Recognition of a DUF2283 domain-containing protein by a minibinder

The surface covered on the target, a DUF2283 domain-containing protein from Cyanobacteriota, comprised the edge of a beta strand, the aromatic and aliphatic side chains on either face of it, and a rim of acidic residues. An 84-residue minibinder paired its third strand with that edge and laid its first helix alongside. All structures and binding outcomes described here were computed rather than measured.

Target sequence: MKTTLTSHDAYIFAAEGTPLDLISARYDAEREEIVVSFRDGKVARVLTSEFEELAGATTADYKWLDGTRAGVTCLTETIDFAVAAAWWREQAE

Starting binder sequence: NSRVEVRADPNISIKAQGAGPDNMILVRLKLKVSDEKIEEAAEALMRVMRRMREAIERGEIPVEEALEKYARELMEEILRILAQ

Predicted starting complex, target first:
């Protein structure tokens, strides 16, 4: 479970099920992809354009991209993106 | 995977997603909330997630319907916590 507080923002993010091995998420600006890594070395790469929730996101917004056990989030004033770890695992190779 | 979003007002939203065995719930609170109330909300989230999973496992309702039902139940609990 992860909680982040700003002056007026908090969130609570919980997940259950597998996998427990998601370790990071990053934005690849050249490819316009979110890249998610797992402990066993597998990687998922998905175009940001596949997510309606990321429409209009800027490079500054992607600084808030975060990979946790529960999944991948990007939560800013205008972006409300959260996708469960299991979905990313299905994309990984 | 099904996705459901519930909003009470512009400052409170709950997003639930999953396929049955692998589910997530995200609560966003765009307002100042004490640490105590955050802890209460987190406990409510965990209880609701457990009940949701149990209902899905028993075959009582389809996954998308469960996500919506339990996201709405969680919203009611969070609003109650915030009203304290």
């Amino acid at each position: 479970m992860k909680t982040t507080l700003t002056s007026h923002d908090a969130y609570i993010f919980a997940a259950e099920g597998t996998p427990l091995d998601l370790i990071s998420a990053r934005y690849d600006a050249e490819r316009e992809e979110i890249v998610v890594s797992f402990r066993d070395g597998k990687v998922a790469r998905v175009l940001t354009s596949e997510f309606e929730e990321l429409a209009g996101a800027t490079t500054a917004d992607y600084k808030w991209l975060d990979g946790t056990r529960a999944g991948v989030t990007c939560l800013t004033e205008t972006i409300d993106f959260a996708v469960a770890a299991a979905w990313w695992r299905e994309q990984a190779e | 995977n099904s996705r459901v979003e519930v909003r009470a007002d512009p400052n409170i939203s709950i997003k639930a997603q999953g396929a049955g065995p692998d589910n997530m719930i995200l609560v966003r609170l765009k307002l100042k909330v004490s640490d105590e109330k955050i802890e209460e909300a987190a406990e409510a989230l965990m209880r609701v997630m457990r009940r949701m999973r149990e209902a899905i496992e028993r075959g009582e309702i389809p996954v998308e319907e469960a996500l919506e039902k339990y996201a709405r139940e969680l919203m009611e609990e969070i609003l109650r916590i915030l009203a304290q």

Each candidate was made from the running best, initially the starting design, and every mutation was in the binder.

1. With L31K, the binder was predicted to bind more tightly than the starting design. L31, in the loop after the third strand, had shared a backbone hydrogen bond with target H8, whereas K31 made no persistent contact in this model. Elsewhere, binder I38, L45 and M46 gained packing against target D9, L5 and T3, respectively, while binder D22 and A42 lost contacts. Lysine tolerates solvent better than leucine, but any benefit appeared indirect. L31K was carried forward.

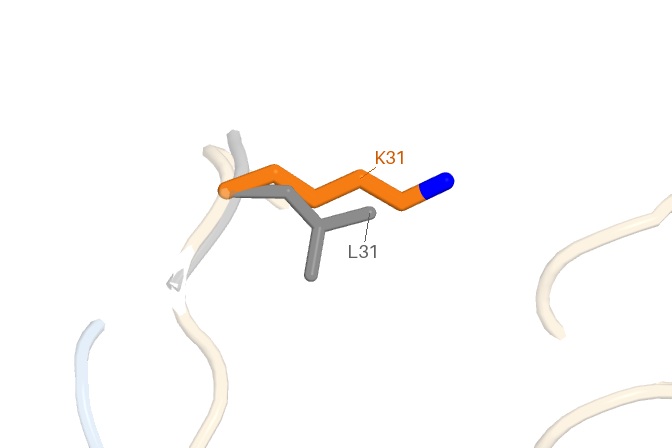
L31K, with the old binder laid onto the new pose, the old side chain gray and the new one orange; target residues, blue in the close-ups, are too distant to be drawn here. In every panel, a dashed line is a polar contact in that particular model; only those that persist from model to model count as bonds in the text.

2. For N23I, binding was expected to be weaker than the running best's. Near the start of the third strand, isoleucine preserved the backbone pairing with target E16 but lost a further hydrogen bond that asparagine had made to that residue. The binder shifted, and its M24 and L26 lost packing on target A15 and L75. Either the missing bond or the shift may have been responsible.

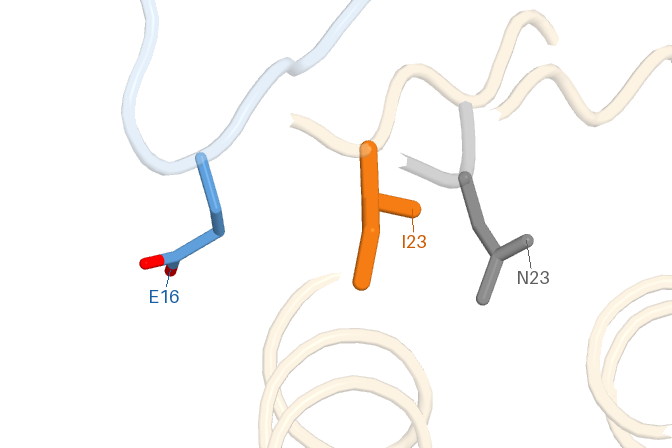
N23I beside target E16.

3. M46G was judged neutral for predicted binding. In the first helix, M46 had rested against target T3 and L5; glycine only grazed target M1. Binder I38, L45 and M49 also lost contacts with target D9, L5 and T3. That so much packing could go without evident cost suggested that this patch contributed little. The running best kept its methionine.

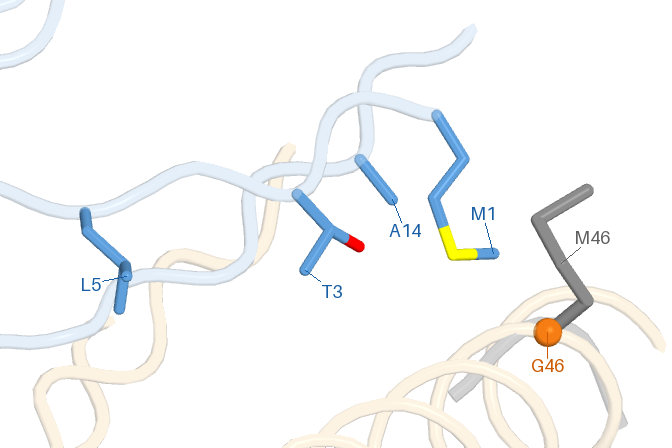
M46G with target M1, T3, L5 and A14.

4. N23Y was predicted to underperform the running best by a wide margin. Like isoleucine, tyrosine kept the backbone pairing with target E16 and gave up the additional hydrogen bond. Binder M24 lost target A15 and binder L26 lost target Y11, although binder R7 gained a salt bridge to target D80. The bulky ring may have disturbed the seating of the strand.

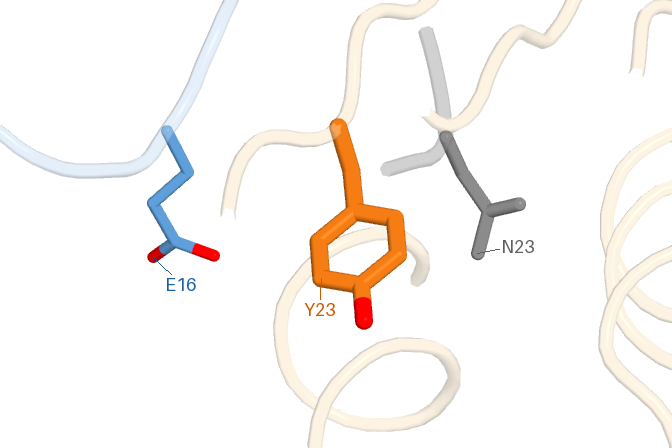
N23Y beside target E16.

5. Modelled binding with N23I + M46E worsened greatly. I23 again retained only the backbone pairing with target E16, and the binder shifted. In the helix, E46 lay against target M1 instead of T3 and L5. Because the pair fared worse than N23I alone, the glutamate probably added a penalty, perhaps by placing a charge on a largely nonpolar patch.

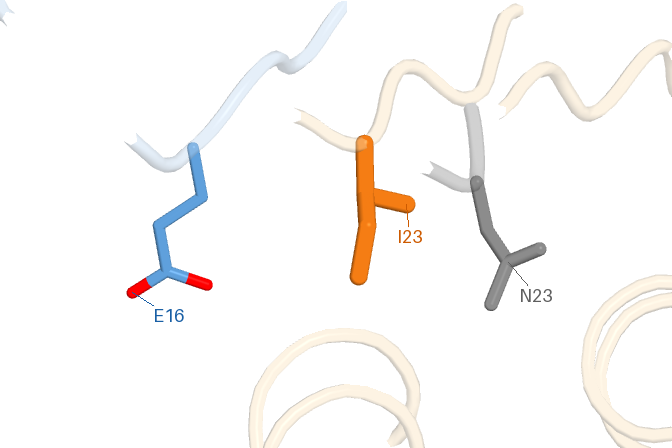
N23I, from the N23I + M46E candidate, beside target E16.

6. Carrying R28I, the binder was severely impaired in predicted binding. From the third strand, R28 had lain against target L75, donated a hydrogen bond to the backbone of target T76 and formed a salt bridge with target D80. With isoleucine, the binder could not be placed reliably on the target. A short hydrocarbon supplies neither the reach nor the polar tip of arginine, which plausibly explained the loss.

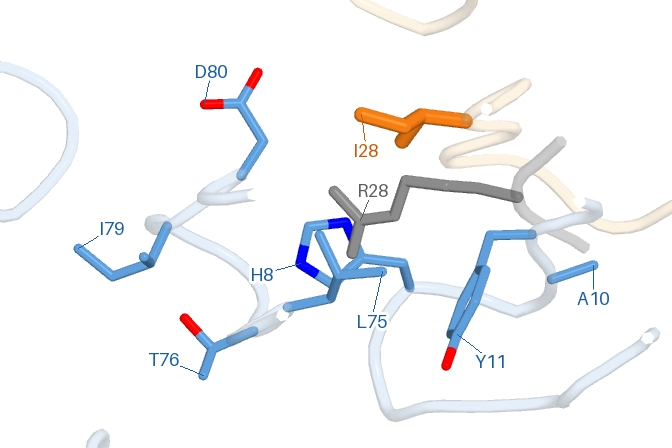
R28I with target residues including Y11, L75, T76, I79 and D80.

7. A42K was predicted to leave the binder looser than the running best. The small helical A42 had touched target L5; lysine reached target T3 and I12 instead. The neighbouring helix contacts that disappeared had also been lost, harmlessly, with M46G. A likelier cause was therefore the cost of bringing a charged side chain against the hydrophobic target I12.

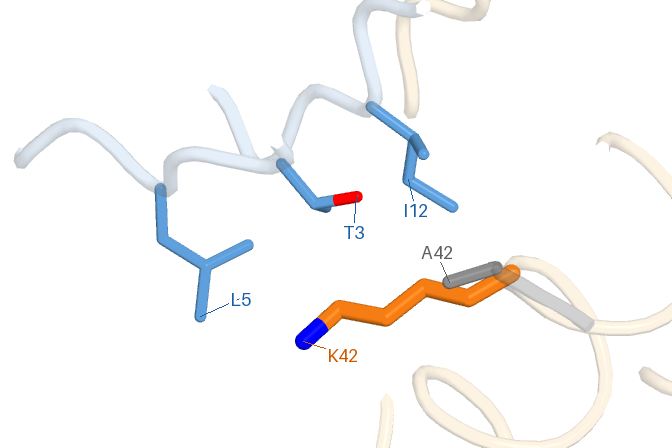
A42K with target T3, L5 and I12.

8. For A42Y, binding was expected to be on par with the running best's. Tyrosine exchanged alanine's contact with target L5 for packing on target M1 and I12. Binder L45 and M46 also left target L5, while binder L29 and R53 gained packing on target A10 and E16. The site apparently had room for a large residue, suggesting that lysine's difficulty had been its charge. The mutation was not retained.

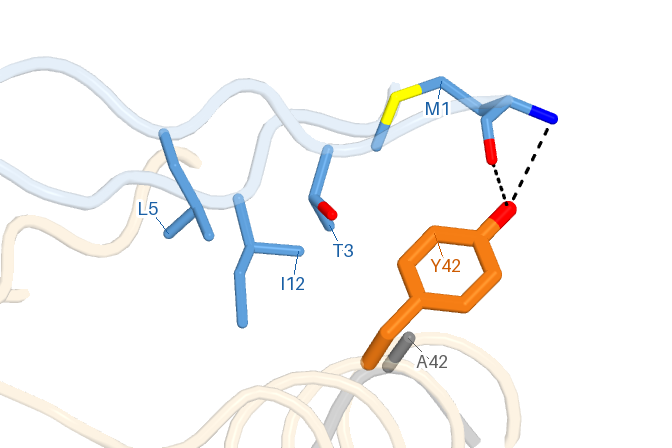
A42Y with target M1, T3, L5 and I12.

9. M46I counted as a loss for predicted binding. Isoleucine met target M1 in place of T3 and L5, and binder I38, L45 and M49 shed the same contacts as with glycine. Since glycine had been tolerated, lost packing did not explain the result. A side chain branched next to the backbone may have fitted poorly between helix and target.

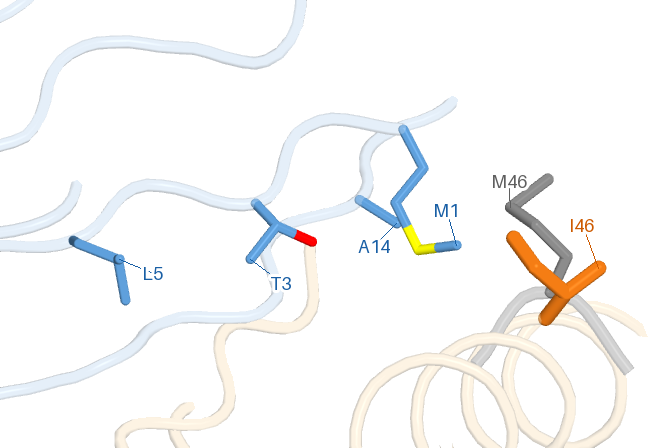
M46I with target M1, T3, L5 and A14.

10. L26I was computed to fall far short of the running best. In the middle of the third strand, L26 had nestled among target Y11, F13 and L75, whereas I26 reached only F13. New contacts by binder N1, K15 and Q17 did not compensate. As the two residues are isomers and similarly hydrophobic, the result pointed to shape, with leucine's more distant branch apparently better suited to this aromatic surface.

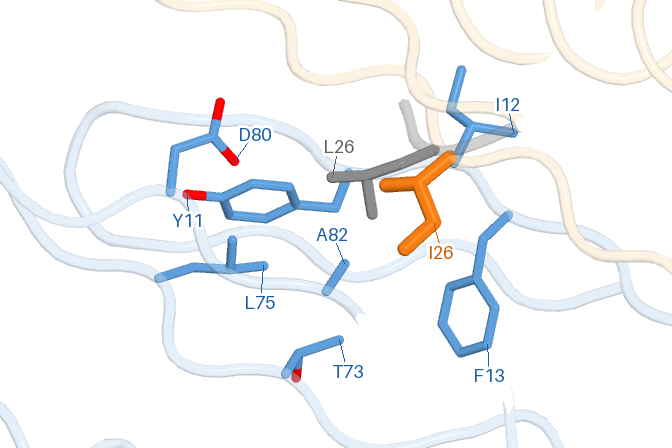
L26I with target residues including Y11, F13 and L75.

11. Predicted binding with D22G + N23I improved. At the start of the third strand, D22 had only brushed target E16; G22 lay lightly against target E16, G17, T18 and A86. I23 kept the backbone pairing with target E16, without asparagine's extra bond. The binder shifted, bringing its N1 onto target W87 and its R7 and K15 onto target D80. Its L26 left target Y11 and L75, so those contacts were evidently dispensable in this arrangement. Since N23I alone had been unfavorable, D22G appeared to make the difference, perhaps by freeing the backbone or removing a negative charge near target E16, though it was never tried alone. Both mutations were carried forward.

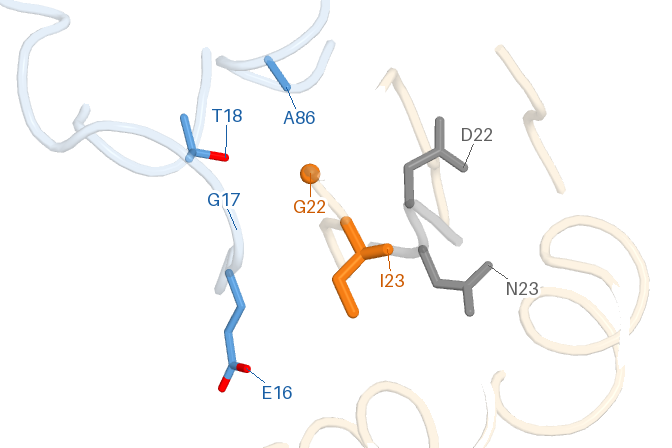
D22G + N23I with target E16, G17, T18 and A86.

12. Carrying I25K, the binder was predicted to be greatly impaired relative to the new running best. I25 had paired through its backbone with target A14, at the centre of the joined strands. The lysine variant yielded no dependable model of the complex, so its contacts could not be assessed. One possibility was that a charge amid nonpolar neighbours destabilized the pairing or the binder's own fold.

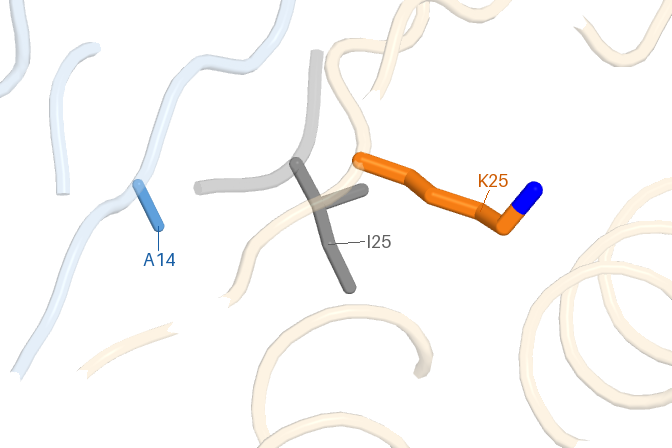
I25K, with the variant laid onto the earlier design's pose, beside target A14.

13. With R3N + I25M, the binder was modelled as looser than the running best. R3, in the first strand, had formed a salt bridge with target E53, and asparagine found no lasting partner. M25 preserved the backbone bond to target A14. Binder L26 regained target Y11, while binder N1 and M24 lost target W87 and V83. The missing salt bridge was a plausible cause, but this candidate alone could not separate the two mutations.

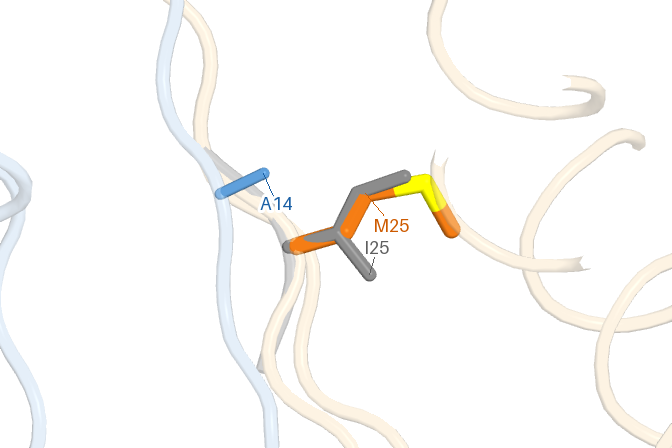
I25M, from the R3N + I25M candidate, beside target A14.

14. For R28K, weaker binding than the running best's was expected. R28 had bridged target D9 and D80, leaned on L75 and hydrogen-bonded to the backbones of T76 and I79. Lysine retained only the bridge to target D9, packing against that residue and Y11. Binder K15 formed a salt bridge with target D80 as binder R7 lost its own. Positive charge thus seemed to do part of the job, but the full network apparently required arginine's broad guanidinium group.

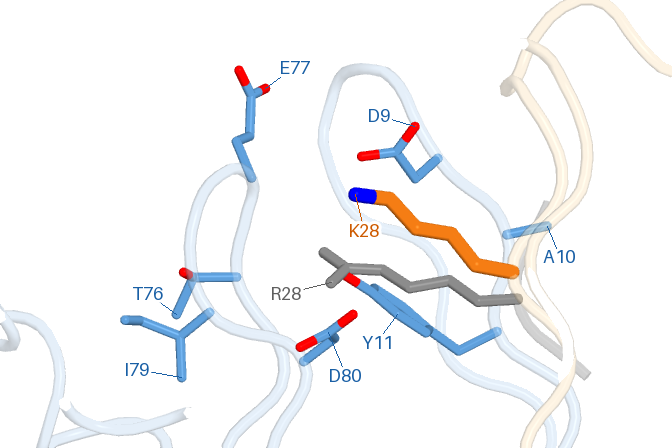
R28K with target residues including D9, Y11, T76, I79 and D80.

15. I25M alone was a predicted winner for binding the target. Methionine made the same backbone bond to target A14 as isoleucine, and no other contact changed, so the contacts did not explain the gain. A flexible, unbranched hydrophobic chain may simply have settled more easily. The result also implicated R3N as the harmful partner in candidate 13. I25M was carried forward.

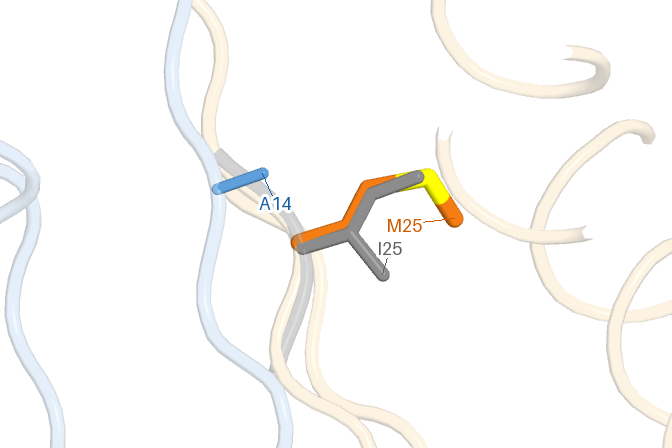
I25M beside target A14.

16. E40R was predicted to match the running best. Neither glutamate nor arginine at this position in the first helix engaged the target consistently, and the rest of the interface was unchanged. Tolerance of a charge reversal was consistent with a side chain facing solvent. The mutation was not retained.

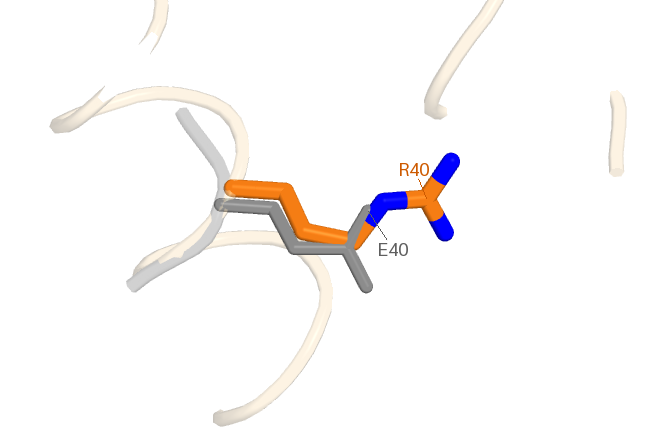
E40R, with no target residue near enough to be drawn.

17. Computed binding with E39R worsened. This adjacent helical position also lacked a stable target contact before and after mutation. Binder I38, however, lost its packing on target I12, while binder K15 gained a salt bridge to target D80. The effect was presumably indirect, perhaps a small change in how the helix sat.

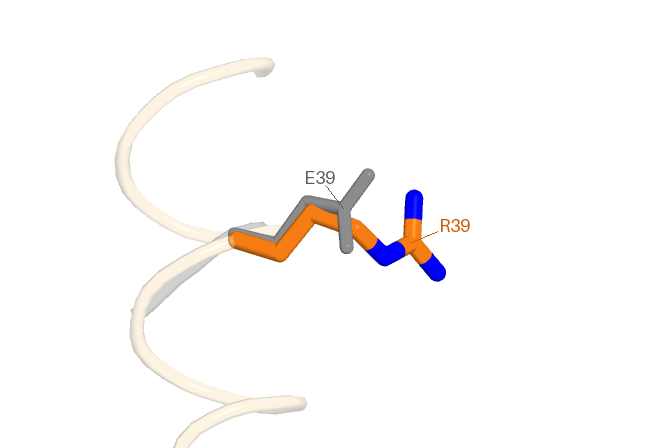
E39R, with no target residue near enough to be drawn.

The best design overall was candidate 15, which carried D22G + N23I + I25M + L31K and was predicted to bind far better than the starting design.

Final binder sequence: NSRVEVRADPNISIKAQGAGPGIMMLVRLKKKVSDEKIEEAAEALMRVMRRMREAIERGEIPVEEALEKYARELMEEILRILAQ

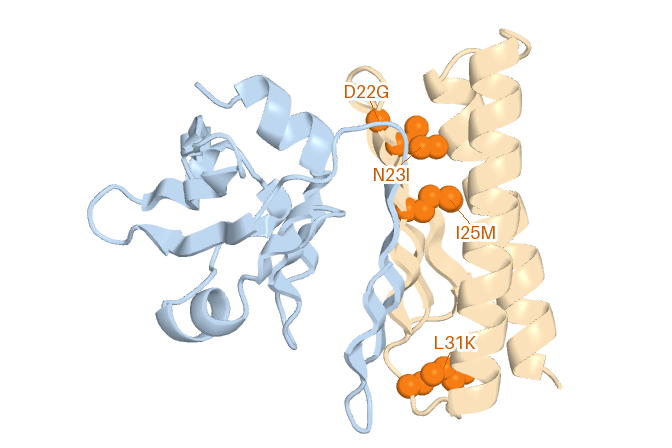
The whole final complex, with the target pale blue, the binder pale orange and the side chains that differ from the start as orange spheres.

The predictions favored a binder that extended the target's sheet. In the confidently modelled final complex, binder residues 22, 23, 25, 27, 29 and 31 paired through their backbones with target G17, E16, A14, I12, A10 and H8. Side chains mattered even along this backbone ladder: the preferred choices were glycine at 22 together with isoleucine at 23, methionine at 25 and lysine at 31. Between the rungs, binder M24 and L26 covered the hydrophobic surface around target F13, with leucine strongly preferred to isoleucine at 26. The acidic rim favored arginine, at binder position 28 for target D9 and D80 and probably at position 3 for target E53. The helix supplied nonpolar cover for target I12 and A14 through binder I38, A42, L45 and M49.

The predictions disfavored replacing either of those arginines, placing lysine at binder position 25 or 42, and putting isoleucine or tyrosine at 23 while aspartate remained at 22. They also weighed against arginine at 39 and against isoleucine, and probably glutamate, at 46. Overall, they favored well-fitted nonpolar side chains over the target's hydrophobic centre, with positive charge placed where it could reach the acidic rim.